# Antibody replacements against a PhnB-like protein

The target is a PhnB-like domain-containing protein from Actinomycetes.

Target sequence: MSFLVSCTDQDEVDYYWSRLTDGGQESQCGWCKDRYGLSWQIVPERLFELLTDPEPARAVAATKAMRGMRKIVIADLEEAVGQV

Starting antibody Fv, with heavy and light chains each numbered sequentially: VH: EVQLQESGPSLVKPSQTLSLTCSVTGDSRKDEYWSWIRKFPGNKLEYMGYIDNEGDTYYHPSLKSRISITRDTSKNQHYLQLSSVTTEDTATYYCANEGGRYWGEGTLVTVSA VL: DIVLTQSPATLSVTPGDSVSLSCRASQSIFFFLHWYQQKSHESPRLLIKYLFLRESGIPSRFSGSGSGTDFTLSINSVETEDFGMYFCQQNFDLPYTFGGGTKLEIK

Modelled complex:
């Protein structure tokens, strides 16, 4: 069982990430487990926009950048997409 | 409305090279990544590989010594070559974009003597 | 290779029923899980990408959920057009792999 937290900005991502990983465990691609073993996905709305970008090279760049992350960092996604 | 269509021989002899063409029509982007997927008898799907917008390729490790994917952007086509085929390569072959929204109709290739 | 195991192999239902199709990964693939439909004599059709995102033109009765290793495709109120094969697919790690499929058939 896992829960999706959709965030509007990086402050919200940072807030939920820090709170849920306190006593828990970080994972990859915006996933984490809390201290009770429940799985969460902490993802900004911007991530979904980039993953579905109509230009394939931009969507692929976002995907590659996300694979290298634990907590999702919007600025790093934007940088990766902007280089294409 | 992008449309993909596979073409090539439907029957290939063992030890020969299977060669297929994927023709793309409609509003296709030159920056698109193109994939080949095959479906074996019994509904098993295998992702064979892709070619990206710069011509760089990825190949499934089990096929790496036998597979080649290439493209000709001026013709809006991309190609699959699979050498040294055996009867185990009998399958329906599909081309698709890497994101999986667009697929060709598929073409059955039978490998038999 | 990441193995995707789909269950049940066949699911027989009456139109109007709600159903859930299962896909289990041999390791965490996070939300790199996608669902395809394939009807007889047709090519695969992408339904859900990245676990949650319904592809454009796909009816809202289709939805995806999961825990990183255990995934579900839900169809609320199955329509006659929904019968066919369903495959899950992962693109978290190479080689990309597909599940063995679930056949949704009329009871």
């Amino acid at each position: 069982m896992s829960f999706l937290v959709s965030c509007t900005d990086q402050d919200e991502v940072d807030y939920y990430w820090s709170r849920l990983t306190d006593g828990g465990q970080e994972s990859q691609c915006g996933w984490c487990k809390d201290r009770y073993g429940l799985s969460w996905q902490i993802v900004p709305e911007r991530l979904f926009e980039l993953l579905t970008d109509p230009e394939p090279a931009r969507a692929v760049a976002a995907t590659k950048a996300m694979r290298g992350m634990r907590k999702i960092v919007i600025a790093d996604l934007e940088e990766a997409v902007g280089q294409v | 409305e992008v449309q993909l269509q596979e073409s090539g021989p439907s029957l290939v002899k063992p030890s020969q090279t299977l060669s297929l063409t994927c023709s793309v029509t409609g509003d296709s982007r030159k920056d698109e990544y193109w994939s080949w997927i095959r479906k074996f008898p019994g509904n098993k799907l295998e992702y064979m590989g892709y070619i990206d917008n710069e011509g760089d390729t990825y190949y499934h490790p089990s096929l790496k010594s036998r597979i080649s994917i290439t493209r000709d952007t001026s013709k809006n086509q991309h190609y699959l070559q699979l050498s040294s085929v055996t009867t185990e390569d009998t399958a329906t072959y599909y081309c698709a974009n890497e994101g999986g929204r667009y697929w060709g109709e598929g073409t059955l290739v039978t490998v038999s003597a | 290779d990441i193995v995707l195991t789909q269950s049940p192999a066949t699911l027989s239902v009456t139109p109007g029923d709600s159903v859930s199709l299962s896909c289990r990964a041999s390791q965490s693939i996070f939300f790199f899980l996608h669902w395809y439909q394939q009807k007889s004599h047709e090519s695969p059709r992408l339904l859900i990408k990245y676990l949650f995102l319904r592809e454009s033109g796909i009816p809202s009765r289709f939805s995806g959920s999961g825990s990183g290793t255990d995934f579900t495709l839900s169809i609320n109120s199955v329509e006659t057009e929904d019968f066919g094969m369903y495959f899950c697919q992962q693109n978290f790690d190479l080689p990309y792999t597909f599940g063995g499929g679930t056949k949704l058939e009329i009871k």

Every structure and binding change described here comes from computation, and none is confirmed by measurement.

## Step 1: light F to E at position 52 and N to D at position 91

Light F52 rests against target L4, and light N91 makes a backbone hydrogen bond with target R67. How do two acidic residues compare with the starting design?

Prediction: A large loss, with no reliable binding pose. Placing a charge beside a leucine is plausibly costly, but the two replacements cannot be separated.

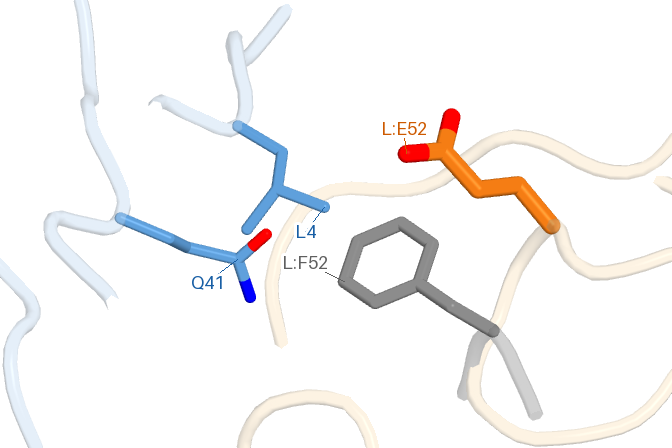
Light F to E at position 52 near target L4 and Q41, with the old side chain gray, the new one orange and target residues blue. Here and below, any dashes link polar atoms that lie close in one sampled model; the description keeps to bonds found in a majority of the models.

## Step 2: light F to N at position 31 and F to Q at position 32

Light F31 touches target L47, L51 and M66, while light F32 touches target T63 and M66. What happens when both become amides?

Prediction: Binding is predicted to be far weaker, and the pose is uncertain. Removing both rings probably leaves this largely hydrophobic patch poorly covered.

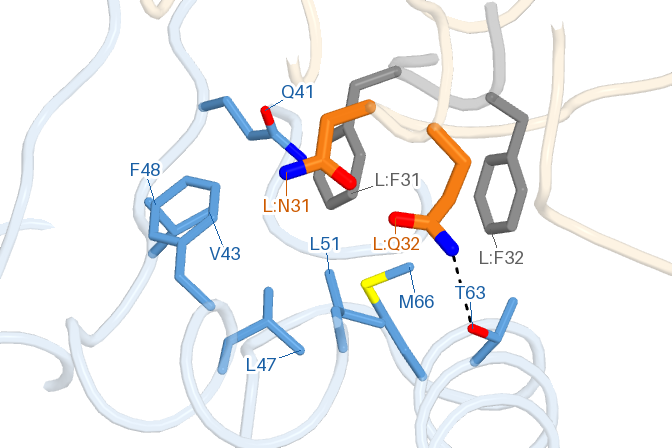
Light F to N at position 31 and F to Q at position 32, with target L47, L51, T63 and M66.

## Step 3: light L to V at position 51 and F to N at position 52

Light L51 has no consistent target contact, and light F52 meets target L4. How do smaller side chains fare?

Prediction: The variant ranks far lower and has no dependable pose. As in step 1, position 52 turns polar, suggesting that it needs hydrophobic bulk, though neither step isolates it.

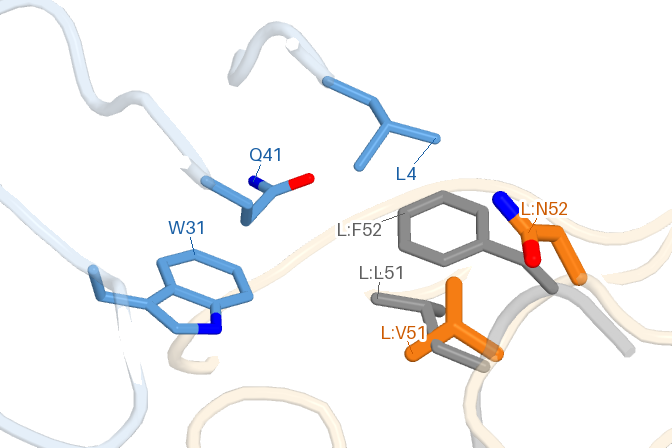
Light L to V at position 51 and F to N at position 52, overlaid on the earlier pose, with target L4, W31 and Q41.

## Step 4: light F to L at position 32

Light F32 lies against target T63 and M66. What does leucine do in its place?

Prediction: It underperforms in silico, so the starting design remains the best so far. The pose is too uncertain to explain why, but staying hydrophobic is apparently not enough.

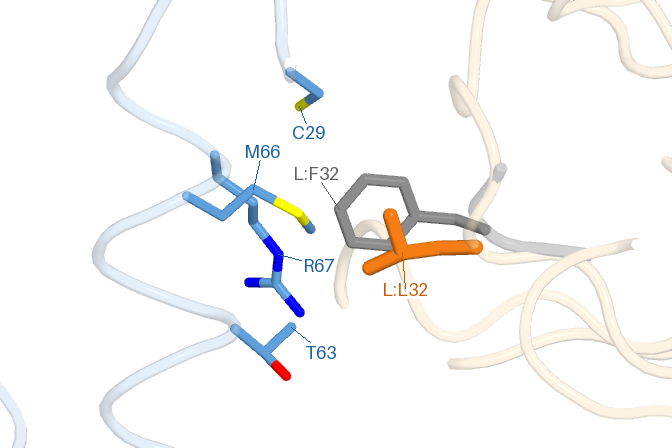
Light F to L at position 32, with target C29, T63, M66 and R67.

## Step 5: heavy D to N at position 31 and light L to N at position 53

Heavy D31 sits near the like charge of target E55, and light L53 contacts target F48. What follows from asparagine at both?

Prediction: The ranking hardly moves, and neither replacement is kept. Heavy N31 grazes target E55 and P56, light N53 meets target T52, and light S67 loses target M1. Relieved repulsion may offset lost packing, or both may matter little.

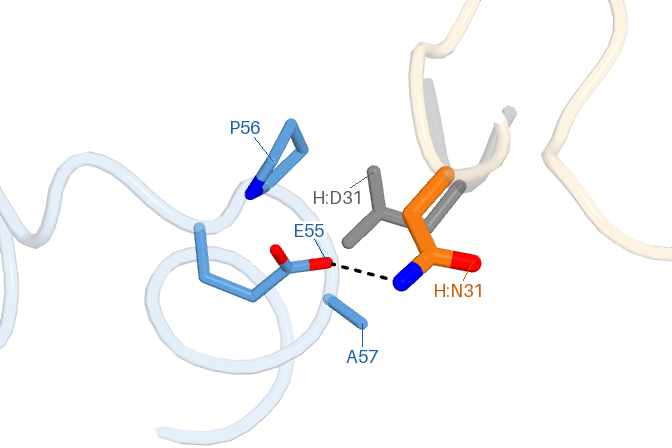
Heavy D to N at position 31, with target E55, P56 and A57.

## Step 6: heavy Y to W at position 33

Heavy Y33 touches target V60. How does a larger ring compare?

Prediction: A predicted gain, making this the best design so far. Heavy W33 covers target P56 and A57 as well as V60, so the broad indole likely suits this nonpolar helical surface. Heavy R29 also gains packing with target P54, heavy D31 with target E55, and light Y50 with target T52.

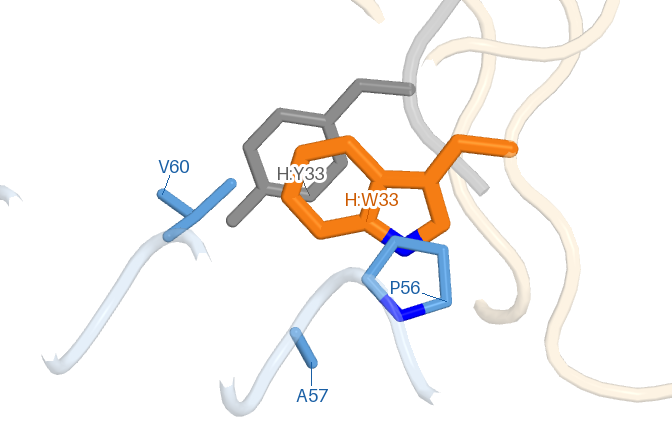
Heavy Y to W at position 33, with target P56, A57 and V60.

## Step 7: heavy E to Y at position 98 and light F to W at position 92

Heavy E98 only brushes target P56, while light F92 leans on target R67. What do these replacements do alongside heavy W33?

Prediction: Predicted binding is much stronger, and both are carried forward. Heavy Y98 packs against target P56 and V60. Light W92 touches target C29 and R67, with a backbone hydrogen bond to R67, while heavy R29 loses its hydrogen bond to the target P54 backbone. Both rings plausibly bury more surface, but their shares of the gain are unknown.

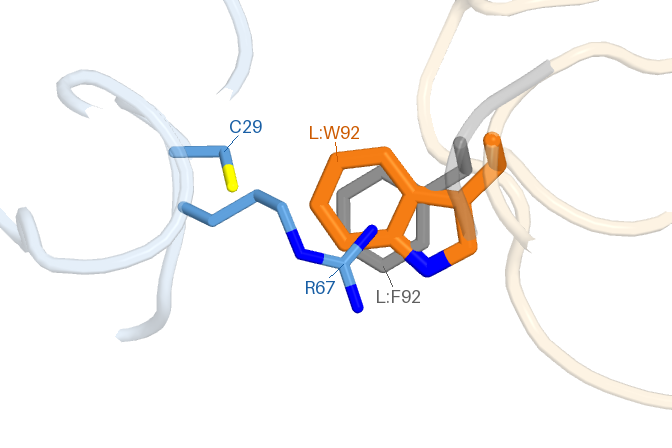
Light F to W at position 92, with target C29 and R67.

## Step 8: heavy Y to G at position 98 and light D to E at position 93

Heavy Y98 covers target P56 and V60, and light D93 forms a salt bridge with target R67. How does this pair compare with the step 7 design?

Prediction: It ranks far lower. Heavy G98 has no lasting contact, light E93 scarcely reaches target R67, and heavy W33 loses target A57. Glycine likely leaves the nonpolar patch exposed, although the lost salt bridge may contribute.

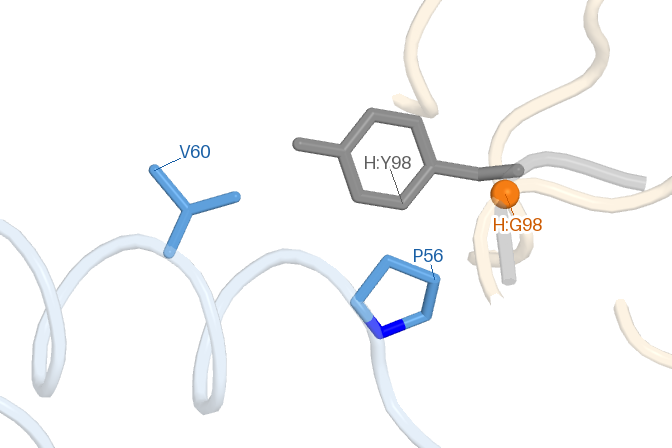
Heavy Y to G at position 98, with target P56 and V60.

## Step 9: light F to L at positions 30 and 32

Light F30 contacts target Q28, C29 and W31, and light F32 now contacts target L51, T63 and M66. What is the effect of two leucines?

Prediction: A predicted loss. Light L30 shifts to target W31, Q41 and M66, light L32 just skims target T63, and light Y50 and L53 both lose target F48. Given step 4, leucine at position 32 may be enough to explain the result.

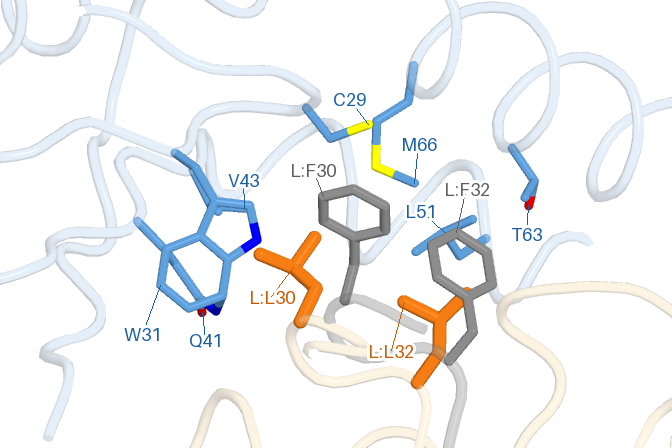
Light F to L at positions 30 and 32, with target C29, W31, Q41, T63 and M66.

## Step 10: light K to T at position 49

Light K49, a framework residue, rests on target T52. What does shortening it do?

Prediction: There is no clear change, and the step 7 design stays. Light T49 makes no stable contact, and light Y50 loses its hydrogen bond to the target L51 backbone. Both interactions seem to contribute little.

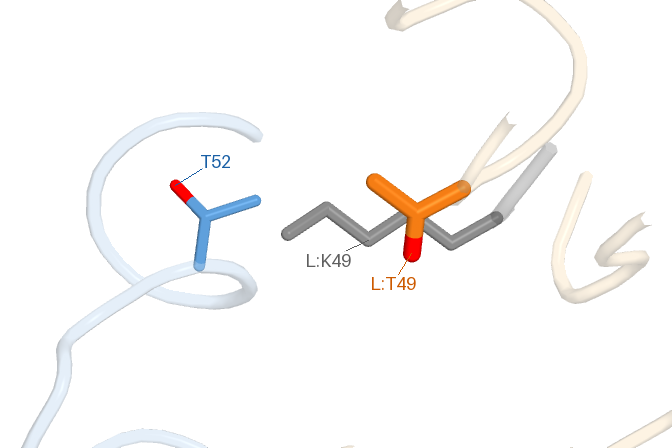
Light K to T at position 49, with target T52.

## Step 11: light I to V at position 29 and F to E at position 30

Light I29 makes no regular target contact, while light F30 meets target Q28, C29 and W31. How does the pair fare?

Prediction: It ranks level with the best design so far and is not kept. Light V29 still lacks a contact, light E30 touches target C29 and hydrogen bonds to W31, and light W92 gains target T63. Position 30 appears to tolerate a polar side chain.

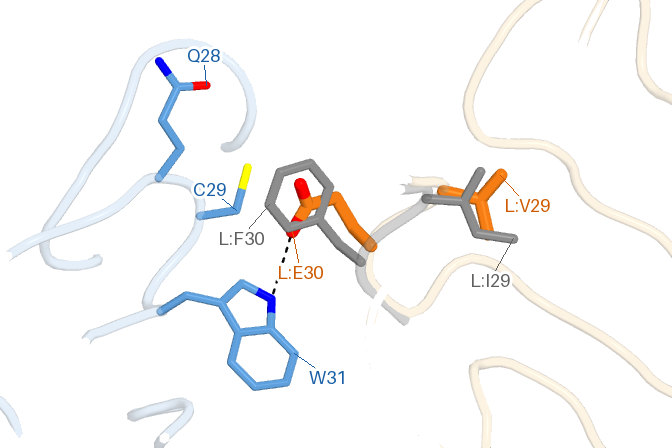
Light I to V at position 29 and F to E at position 30, with target Q28, C29 and W31.

## Step 12: light F to L at position 31 and D to E at position 93

Light F31 spans target L47, F48, L51 and M66, and light D93 pairs with target R67. What do these conservative replacements bring?

Prediction: Predicted binding is essentially unchanged, and neither is adopted. Light L31 retains only target F48, which may be enough hydrophobic contact. Light E93 keeps the salt bridge, pointing to glycine as the likelier cause of the step 8 loss.

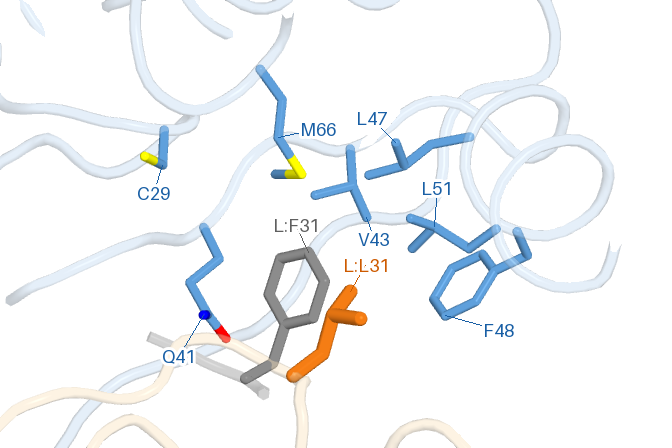
Light F to L at position 31, with target L47, F48, L51 and M66.

## Step 13: heavy R to I at position 29 and D to N at position 31

Heavy R29 touches target P54, and heavy D31 lies against the similarly charged target E55. What happens without either heavy-chain charge?

Prediction: Neither gain nor loss emerges, so the step 7 design stands. Heavy I29 has no persistent contact, heavy N31 grazes target E55 and P56, and light F30 loses target Q28. This edge of the interface probably carries little weight.

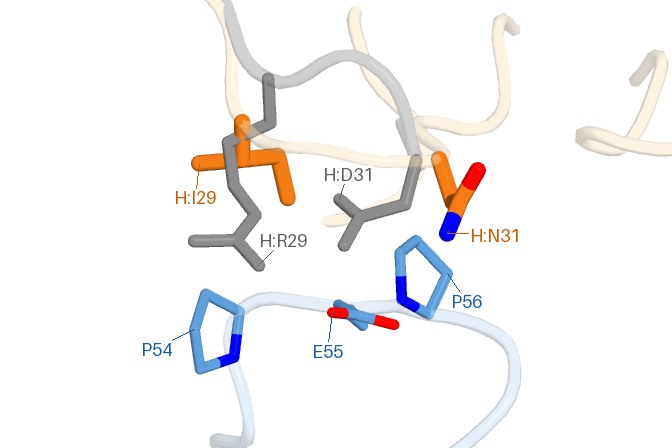
Heavy R to I at position 29 and D to N at position 31, with target P54, E55 and P56.

## Step 14: light F to W at position 52

Light F52 now contacts target L4 and F48. How does tryptophan compare?

Prediction: The two rank about equally, and phenylalanine stays. Light W52 keeps those contacts and adds target Q41. Either ring seems to supply the hydrophobic surface that glutamate and asparagine lack.

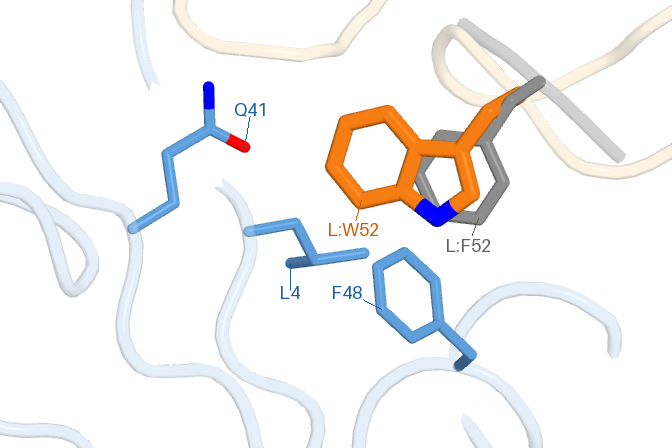
Light F to W at position 52, with target L4, Q41 and F48.

## Step 15: heavy D to N at position 31 and light F to D at position 32

Heavy D31 abuts target E55, and light F32 touches target L51, T63 and M66. What results from moving an acidic residue between the chains?

Prediction: Little changes in silico, and the pair is set aside. Heavy N31 hydrogen bonds to target E55, while light D32 hardly touches target T63. Light F31 and L51 gain target W31, and light F52 loses target F48. These shifts may compensate for the missing ring, but they do not clearly explain why aspartate is tolerated when leucine is not.

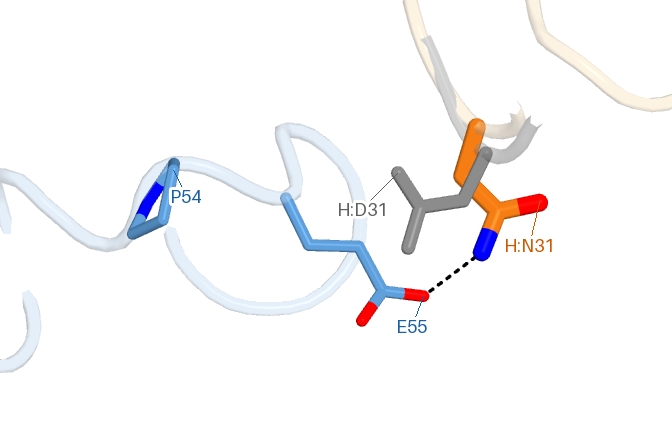
Heavy D to N at position 31, with target P54 and E55.

## Step 16: light F to T at position 30 and F to W at position 52

Light F30 contacts target Q28, C29 and W31, and light F52 contacts target L4 and F48. What happens when one shrinks and the other grows?

Prediction: The pair outperforms the step 7 design in silico and becomes the best design so far. Light T30 keeps target Q28 and C29. Light W52 spreads across target S2, F3, L4, W31 and F48 and hydrogen bonds to Q41. Light L51 and S67 also reach target W31, while light F31, F32 and Y50 lose target L47, L51 and F48, respectively.

Tryptophan alone makes no difference in step 14, so threonine may give it room to settle against the target's strands. Threonine is not tested alone, however.

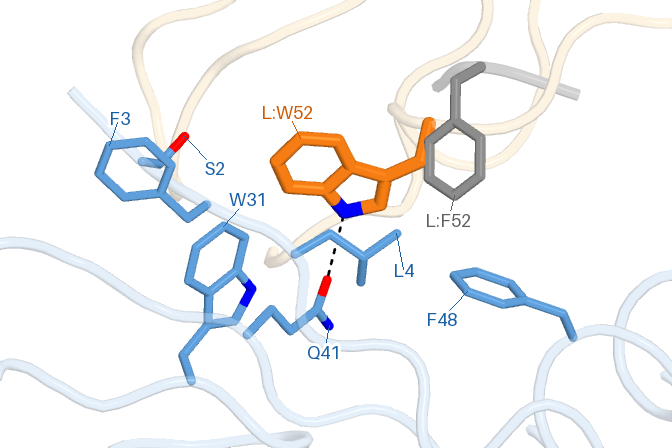
Light F to W at position 52, with target S2, F3, L4, W31, Q41 and F48.

## Step 17: light F to P at position 32 and Y to W at position 50

Light F32 touches target T63 and M66. Light Y50 contacts target L51 and T52 and hydrogen bonds to the L51 backbone. How do these replacements compare with the step 16 design?

Prediction: The ranking is about the same, and neither is kept. Light P32 has no sustained contact, light W50 packs against target L51 and T63, and light T30 gains a backbone hydrogen bond with target W31. The larger ring may fill some of the vacated space.

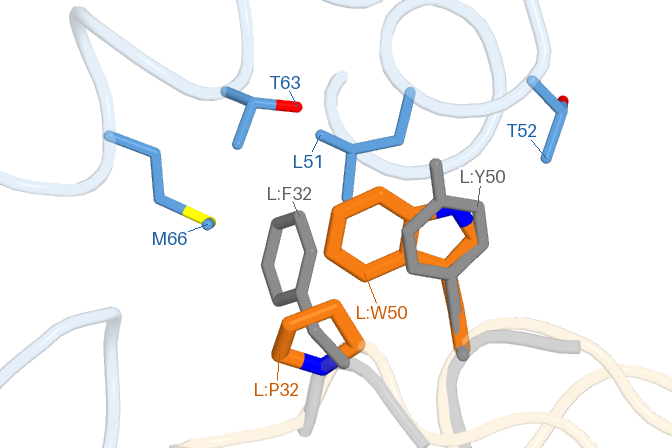
Light F to P at position 32 and Y to W at position 50, with target L51, T52, T63 and M66.

## The resulting design

The overall best is the step 16 design, which ranks far above the start and has a confidently predicted interface. It carries heavy W33 and Y98 and light T30, W52 and W92.

Its sequence: VH: EVQLQESGPSLVKPSQTLSLTCSVTGDSRKDEWWSWIRKFPGNKLEYMGYIDNEGDTYYHPSLKSRISITRDTSKNQHYLQLSSVTTEDTATYYCANYGGRYWGEGTLVTVSA VL: DIVLTQSPATLSVTPGDSVSLSCRASQSITFFLHWYQQKSHESPRLLIKYLWLRESGIPSRFSGSGSGTDFTLSINSVETEDFGMYFCQQNWDLPYTFGGGTKLEIK

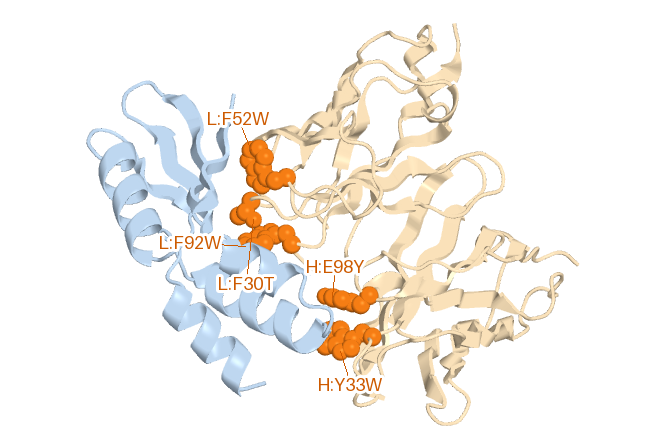
The whole final complex, with the target pale blue, the antibody pale orange and side chains that differ from the start as orange spheres.

## What this target wants from a binder

The predictions favor broad aromatic side chains at separate patches: heavy W33 and Y98 over target P56 and V60, light W92 by target C29 and R67, and light W52 over target L4, W31 and F48. Of these, only heavy W33 shows a predicted gain on its own, and light W52 is favored together with a small threonine at light position 30.

The designs that rank well also keep a hydrophobic residue at light position 31 and an acidic one at light position 93, facing target R67. Phenylalanine is a sound default at light position 32, though aspartate and proline are tolerated with accompanying replacements. Heavy positions 29 and 31 and light position 49 appear permissive.

The predictions argue against leucine at light position 32. On evidence from paired replacements, they also disfavor glutamate or asparagine at light position 52, amides at both light positions 31 and 32, and glycine at heavy position 98.